The surface this nanobody covers is mostly helical, with a strand and a loop alongside, and mixes hydrophobic side chains with charged ones. It belongs to a PH domain-containing protein from Rhabditida. Every structure and binding effect described here comes from computation, not measurement.

Target sequence: MLVNGRGLAQLCTDESYEAKLSGTLFLLQDGRWRSLHGILKANLLFLFNQPENVGVEAPCIILILEDCYMELCDDNATKRPYSFEVILKTTGRRFTFAADNFKSLERWISSLTVASLEYITITKQSFLEQLSGDEKKI

Starting nanobody: QVQLQESGGGLVQPGGSLRLSCIASGRTLDGYSVGWFRQVPGKERTFVSGIILVIDITYYVNSVKGRFTISRDRAKNTVYLQMNSLKPEDTAVYYCAAGRPSSPKYYWGQGTQVTVSS

Folding the sequences together gives this model.
Amino acid sequence: MLVNGRGLAQLCTDESYEAKLSGTLFLLQDGRWRSLHGILKANLLFLFNQPENVGVEAPCIILILEDCYMELCDDNATKRPYSFEVILKTTGRRFTFAADNFKSLERWISSLTVASLEYITITKQSFLEQLSGDEKKI
Amino acid sequence: QVQLQESGGGLVQPGGSLRLSCIASGRTLDGYSVGWFRQVPGKERTFVSGIILVIDITYYVNSVKGRFTISRDRAKNTVYLQMNSLKPEDTAVYYCAAGRPSSPKYYWGQGTQVTVSS
């Protein structure tokens, strides 16, 4: 994980990673809904203030989809339809998002879920390969 | 390519019930999400309810929560919308739509008329 915004912006535009999904996504922050442009690559969700900022400025938020799950929100509680949470199991941190319609909700929640599951699969396989190498040494 | 056909519309009194069917052919609905939309003449098509198959979740707009139920019969490749406690404002042409997460596009049925009138 790069720690500076310029390096993170370069990773987002790295063509070795095909975007799984990009589009509008709303984030609940300090009691307000913030309209963002999201780009999902591998297990990283990059959030920009505007689509025009991609490749020009650093993302304002980067979310690592590692050991997480998603739940629909009660629309009355969030005061916005098509809202859902991403919950990071390791930290307990919660991010409340909303899509702008049912199709977008379906695409975002499905793509984020798949990205999280693929990360678990890749990590498990890398660990198993490491075990196999250790066995060969002995 | 999936092809959709709605049925089950008709005339019903306020407080009545109807069950709409969306029968898919050409492909199974496996891997699809299905939404019900409705349209009043002169207005845009609006979302009513949907099922997101990847995570097996149903979603309803507030105006139909508790009255409408979306369900699926995999063997018949069919999605249903059970509409209870119908009101005159539910009068519309109802459409089903199917799509996959990989595409922003829907495949649409031809629609079925629902009329709720005294």
């Amino acid at each position: 994980m790069l720690v500076n915004g310029r390096g993170l912006a370069q990773l987002c535009t790295d063509e070795s990673y095909e975007a799984k999904l990009s589009g509008t996504l709303f984030l609940l922050q300090d009691g307000r809904w913030r309209s963002l442009h999201g780009i999902l690559k591998a297990n990283l969700l990059f959030l920009f203030n505007q689509p025009e900022n991609v490749g020009v400025e650093a993302p304002c938020i980067i979310l690592i989809l590692e050991d997480c799950y998603m739940e629909l929100c009660d629309d009355n509680a969030t005061k916005r339809p098509y809202s859902f949470e991403v919950i990071l199991k390791t930290t307990g941190r919660r991010f409340t998002f909303a899509a702008d319609n049912f199709k977008s909700l379906e695409r975002w929640i499905s793509s984020l879920t798949v990205a999280s599951l693929e990360y678990i699969t890749i990590t498990k396989q890398s660990f198993l390969e490491q075990l196999s190498g250790d066995e060969k040494k002995i | 390519q999936v092809q959709l056909q709605e049925s089950g519309g008709g005339l019903v009194q306020p407080g009545g019930s109807l069950r709409l069917s969306c029968i898919a052919s050409g492909r199974t609905l496996d891997g699809y999400s299905v939404g019900w939309f409705r349209q009043v003449p002169g207005k845009e098509r609006t979302f009513v309810s949907g099922i997101i198959l990847v995570i097996d979740i149903t979603y309803y707009v507030n105006s139909v929560k508790g009255r409408f139920t979306i369900s699926r019969d995999r063997a018949k490749n069919t999605v249903y919308l059970q509409m209870n406690s119908l009101k005159p404002e539910d009068t519309a042409v109802y459409y089903c739509a199917a799509g996959r997460p990989s595409s922003p596009k829907y495949y649409w049925g031809q629609g079925t008329q629902v009329t709720v009138s005294s």

Numbering runs sequentially along each chain, not by an antibody scheme. The nanobody's CDR2 lies against target Leu72, Phe102, Leu105 and Ile109 and reaches Asp75, while CDR3 meets target Lys103, Glu106 and Arg107. Each mutant is made from, and compared with, the best design so far, called the reference. Mutated residues always belong to the nanobody.

The first mutant combines Ile51 to Trp in CDR2 with Arg100 to Glu in CDR3, and is a better predicted binder. Either residue at 51 only grazes target Phe102. Position 100 loses its backbone hydrogen bond to target Lys103, while nanobody Ile52 gains packing on target Leu72. These contacts do not clearly explain the gain, and both mutations enter the reference together.

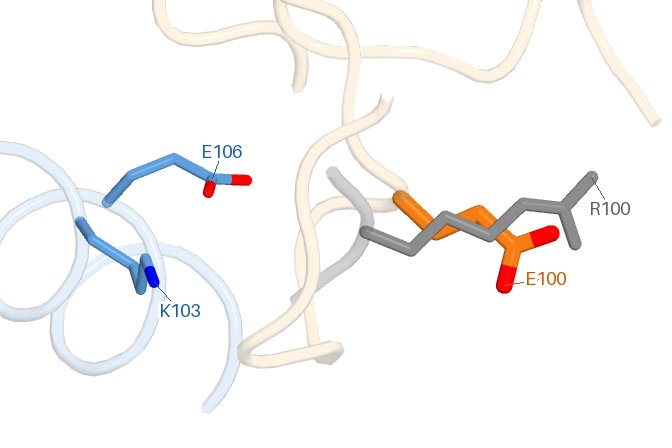
Arg100 to Glu near target Lys103 and Glu106, with the old side chain gray, the new one orange and target residues blue. Throughout, dashed lines are the polar contacts of just the one model drawn; only those that persist from model to model count as bonds in the text.

With Gly50 to Ser and Ile55 to Phe, both in CDR2, computed binding goes down sharply. Gly50 sits at the edge of target Phe102 and Ile55 rests on target Ile109, but the mutant has no reliable docked structure. Either larger side chain might crowd the interface. The reference stands.

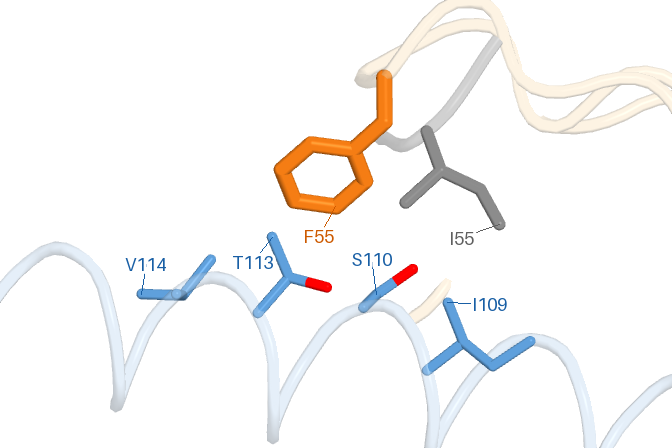
Ile55 to Phe beside target Ile109, Ser110, Thr113 and Val114.

Pairing Tyr59 to Thr in CDR2 with Ser103 to Pro in CDR3 gives a much poorer predicted binder, with no dependable binding position. In the reference, Tyr59 lies against target Leu72, Asp75, Tyr82 and Phe102, and hydrogen-bonds to Asp75 and the Tyr82 backbone. Threonine is probably too short to do the same, although proline may also disturb CDR3.

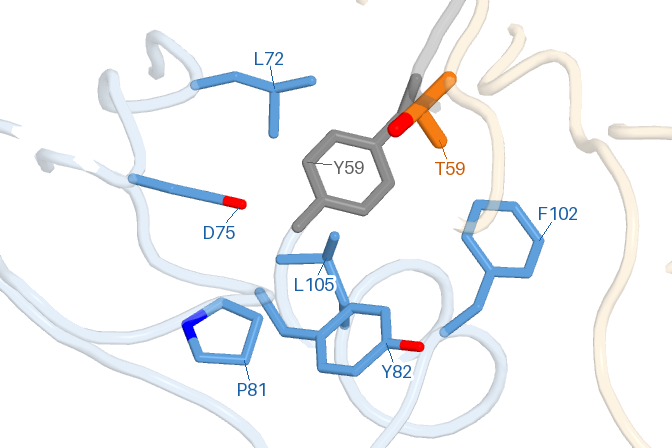
Tyr59 to Thr among target Leu72, Asp75, Tyr82 and Phe102.

Ile52 to Lys, in CDR2, sends computed binding far down. The isoleucine nestles among target Leu72, Phe102, Leu105, Glu106 and Ile109, whereas the mutant cannot be placed with confidence. Lysine could in principle pair with Glu106, but burying a charge among such hydrophobic neighbours probably costs more than it returns.

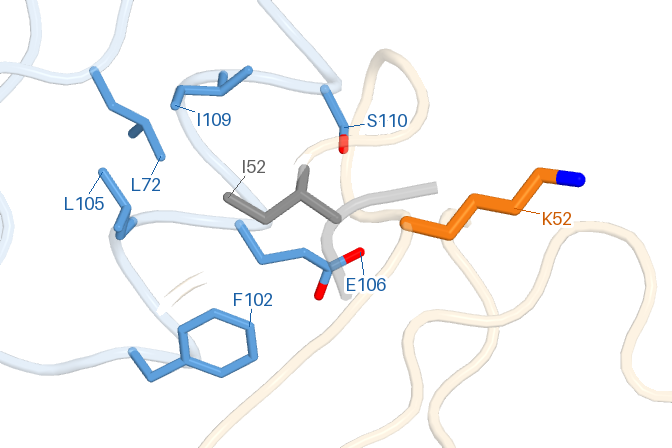
Ile52 to Lys, overlaid on the reference pose, with target Phe102, Leu105, Glu106 and Ile109.

Ser102 to Gly, in CDR3, yields a better predicted binder. Serine only brushes target Arg107, while the glycine backbone hydrogen-bonds to both Glu106 and Arg107. Glycine's flexibility and small size plausibly let the loop settle against the helix. Elsewhere, nanobody Lys65 regains a salt bridge with target Asp75, and nanobody Asn62 loses a hydrogen bond to target Asn76. This mutant becomes the reference.

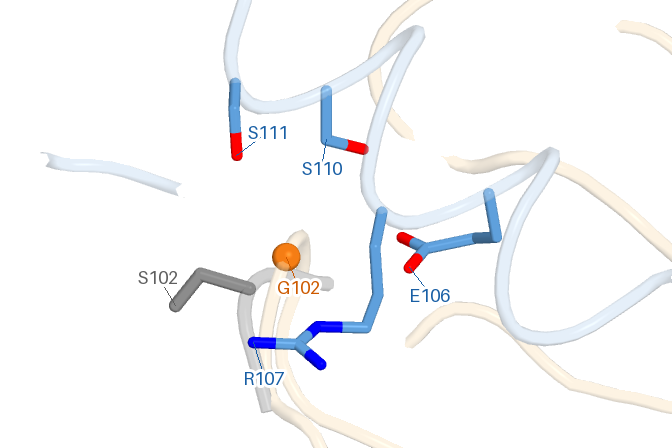
Ser102 to Gly beside target Glu106 and Arg107.

When Ile52 to Val accompanies Tyr59 to Ile, computed binding goes down steeply. No convincing complex emerges. Both replacements are hydrophobic, but valine offers less surface to the patch around target Phe102, and isoleucine cannot make the tyrosine's side-chain hydrogen bonds. Either loss could be responsible.

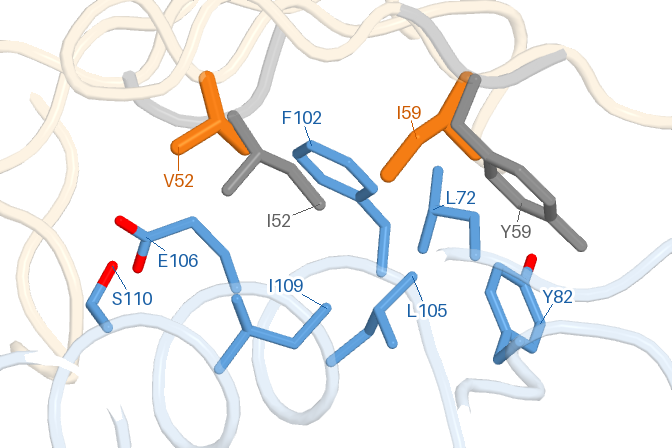
Ile52 to Val and Tyr59 to Ile, overlaid on the reference pose, near target Tyr82, Phe102 and Leu105.

The mutant carrying Tyr59 to Lys and, in CDR3, Pro104 to Glu is a far poorer predicted binder. Its placement is uncertain. The reference's Pro104 rests on target Arg107 and makes a backbone hydrogen bond to target Lys103. Although the new charges look complementary to target Asp75 and Arg107, they apparently cannot replace the fit of the two rings.

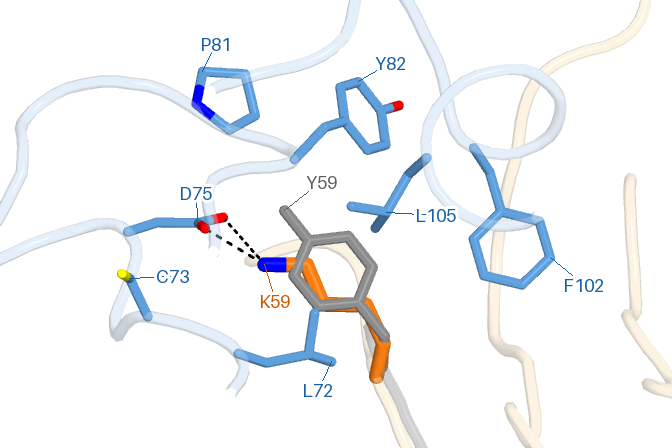
Tyr59 to Lys near target Asp75, Tyr82 and Phe102.

Ile52 to Thr together with Pro104 to Asp also lowers computed binding greatly, leaving no trustworthy pose. Threonine brings a hydroxyl to the hydrophobic patch at target Phe102 and Leu105, and aspartate removes the ring lying on target Arg107. Their effects cannot be separated.

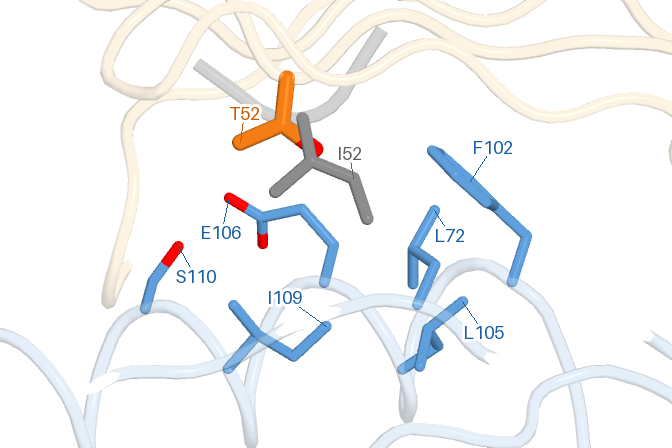
Ile52 to Thr, overlaid on the reference pose, facing target Phe102, Leu105 and Ile109.

Val54 to Tyr in CDR2, with Gly102 to Ala, makes a much poorer predicted binder. Tyrosine keeps the valine's contacts with target Ser110 and Thr113 and adds Val114. Alanine keeps the backbone hydrogen bond to target Arg107 but loses the one to Glu106, and nanobody Pro104 loses its bond to target Lys103. This fits a preference for glycine at 102, though the tyrosine may share responsibility.

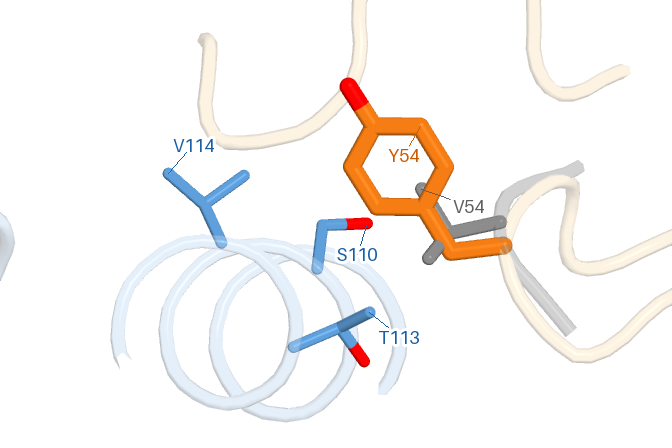
Val54 to Tyr against target Ser110, Thr113 and Val114.

Trp51 to Ile restores the starting residue, and computed binding goes down a long way. Both side chains hardly reach target Phe102, so direct contacts offer no explanation. Tryptophan may instead support the shape of CDR2. Tested alone, it clearly matters in this reference, and it stays.

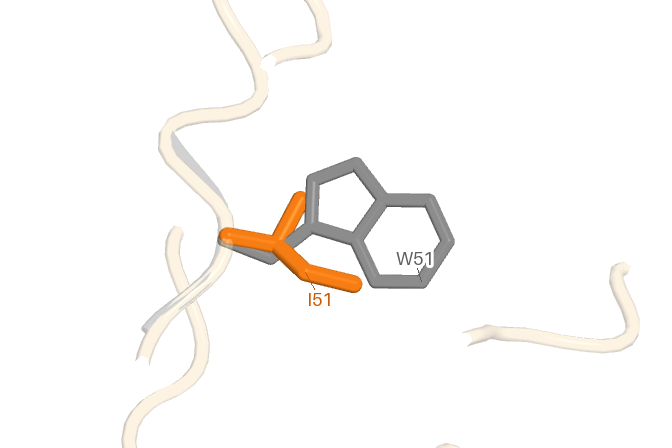
Trp51 to Ile, with no target residue near enough to be shown.

Tyr59 to Glu produces a far poorer predicted binder. Glutamate still touches target Leu72 and Phe102, but the hydrogen bonds to Asp75 and the Tyr82 backbone disappear. The nanobody shifts, and its Lys65 loses the salt bridge to target Asp75. Repulsion from that aspartate probably compounds the loss of the ring.

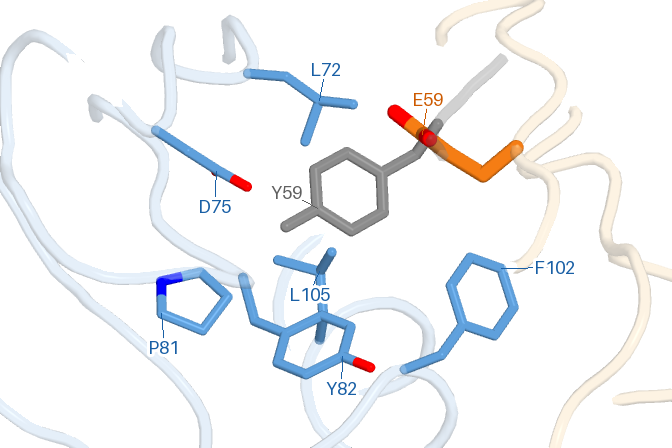
Tyr59 to Glu near target Leu72, Asp75, Tyr82 and Phe102.

After Tyr59 to Phe, computed binding again goes down heavily. The ring still lies against target Leu72, Tyr82, Phe102 and Leu105, yet the hydrogen bonds to Asp75 and the Tyr82 backbone are gone. Because only a hydroxyl has been removed, this comparison suggests that packing alone is insufficient here.

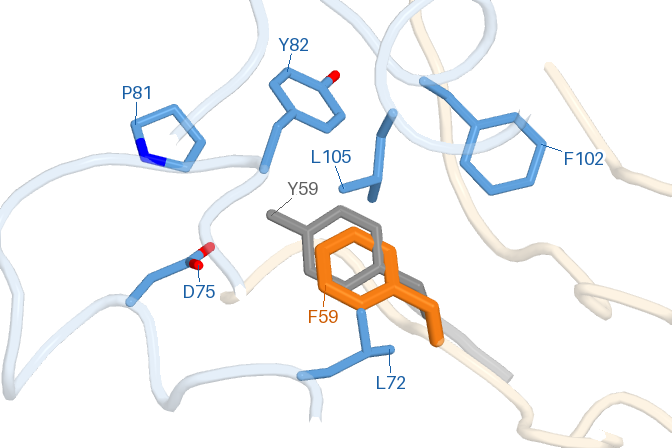
Tyr59 to Phe among target Asp75, Tyr82, Phe102 and Leu105.

Ile57 to Gly, in CDR2, gives a better predicted binder. Isoleucine presses on target Leu72, which glycine scarcely reaches. Nanobody Tyr59 also loses contact with Leu72, while nanobody Val54 gains packing on target Ile109. A more flexible loop may seat itself better on the helix, though the contacts alone do not establish this. The mutant is the new reference.

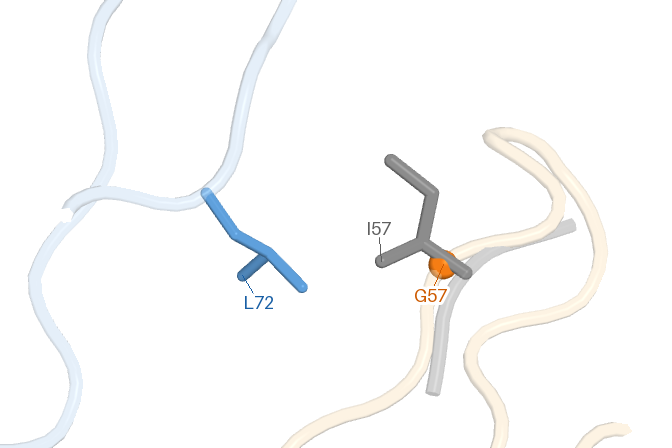
Ile57 to Gly beside target Leu72.

Gly50 to Leu makes computed binding go down markedly. Leucine packs against target Phe102, which glycine only skims, but the nanobody adopts a different pose. There seems to be little room for a side chain here, consistent with the earlier mutant containing Ser50.

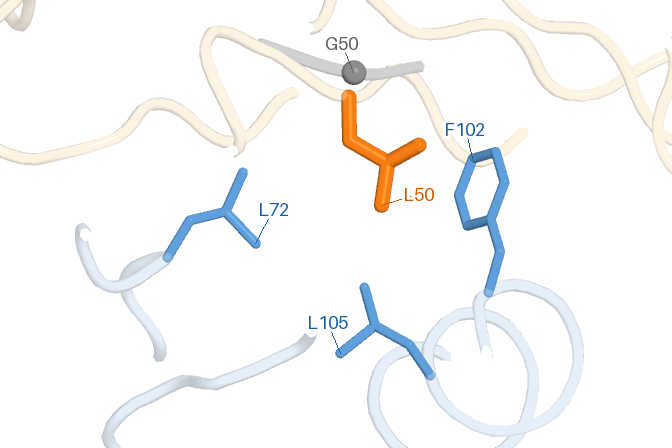
Gly50 to Leu near target Leu72, Phe102 and Leu105, with the reference overlaid on the new pose.

Lys105 to Leu, in CDR3, leaves computed binding essentially unchanged. Lysine has only marginal contact with target Lys103, and leucine makes no consistent contact, so little appears to be at stake. The reference keeps its lysine.

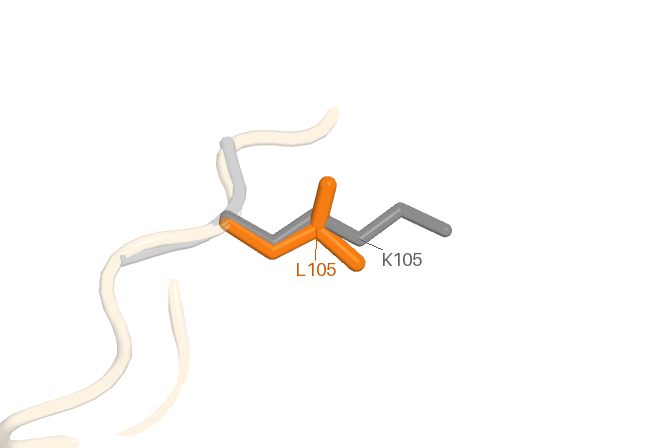
Lys105 to Leu, with no target residue close enough to appear.

With Thr58 to Leu, in CDR2, the mutant is an equally good predicted binder. Both residues merely graze target Leu72, so the extra hydrophobic surface seems to go unused. The mutation is not retained.

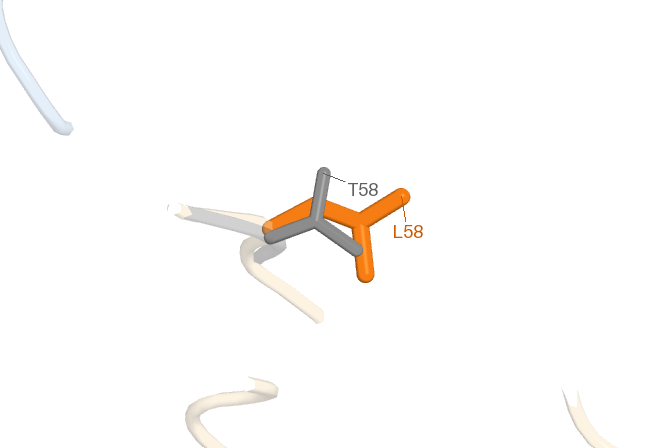
Thr58 to Leu, with no target residue within drawing range.

The best design overall carries Ile51 to Trp, Ile57 to Gly, Arg100 to Glu and Ser102 to Gly. It is a far better predicted binder than the starting nanobody, and its interface is modelled with confidence.

Final nanobody: QVQLQESGGGLVQPGGSLRLSCIASGRTLDGYSVGWFRQVPGKERTFVSGWILVIDGTYYVNSVKGRFTISRDRAKNTVYLQMNSLKPEDTAVYYCAAGEPGSPKYYWGQGTQVTVSS

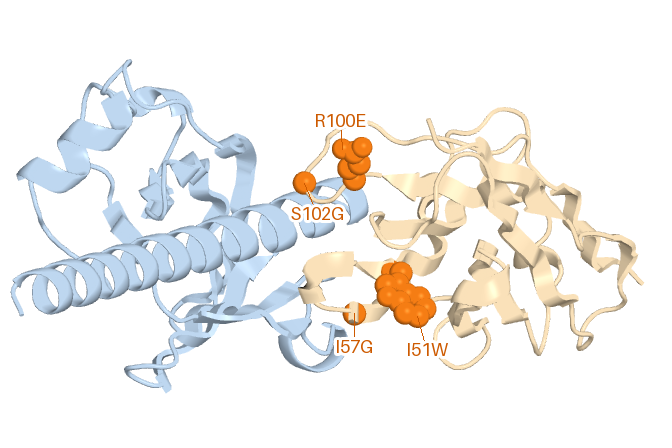
The final complex, with the target pale blue, the nanobody pale orange and the mutated side chains as orange spheres.

The predictions favor a binder that covers target Phe102, Leu105 and Ile109 with aliphatic side chains, here Ile52, Val54 and Ile55, while framework Phe47 meets target Tyr82 and Phe102. They favor tyrosine at binder position 59, whose ring packs while its hydroxyl reaches the polar groups around target Asp75. Target Lys103, Glu106 and Arg107 are engaged by hydrogen bonds from binder Ser33 and the backbones of Gly102 and Pro104, although that proline is never tested alone.

Away from the closest packing, the predictions favor tryptophan at binder position 51 and glycine at 57, while 58 and 105 tolerate leucine without benefit. They argue against a buried charge at 52, added bulk at 50, and any of the tested replacements for Tyr59, even phenylalanine.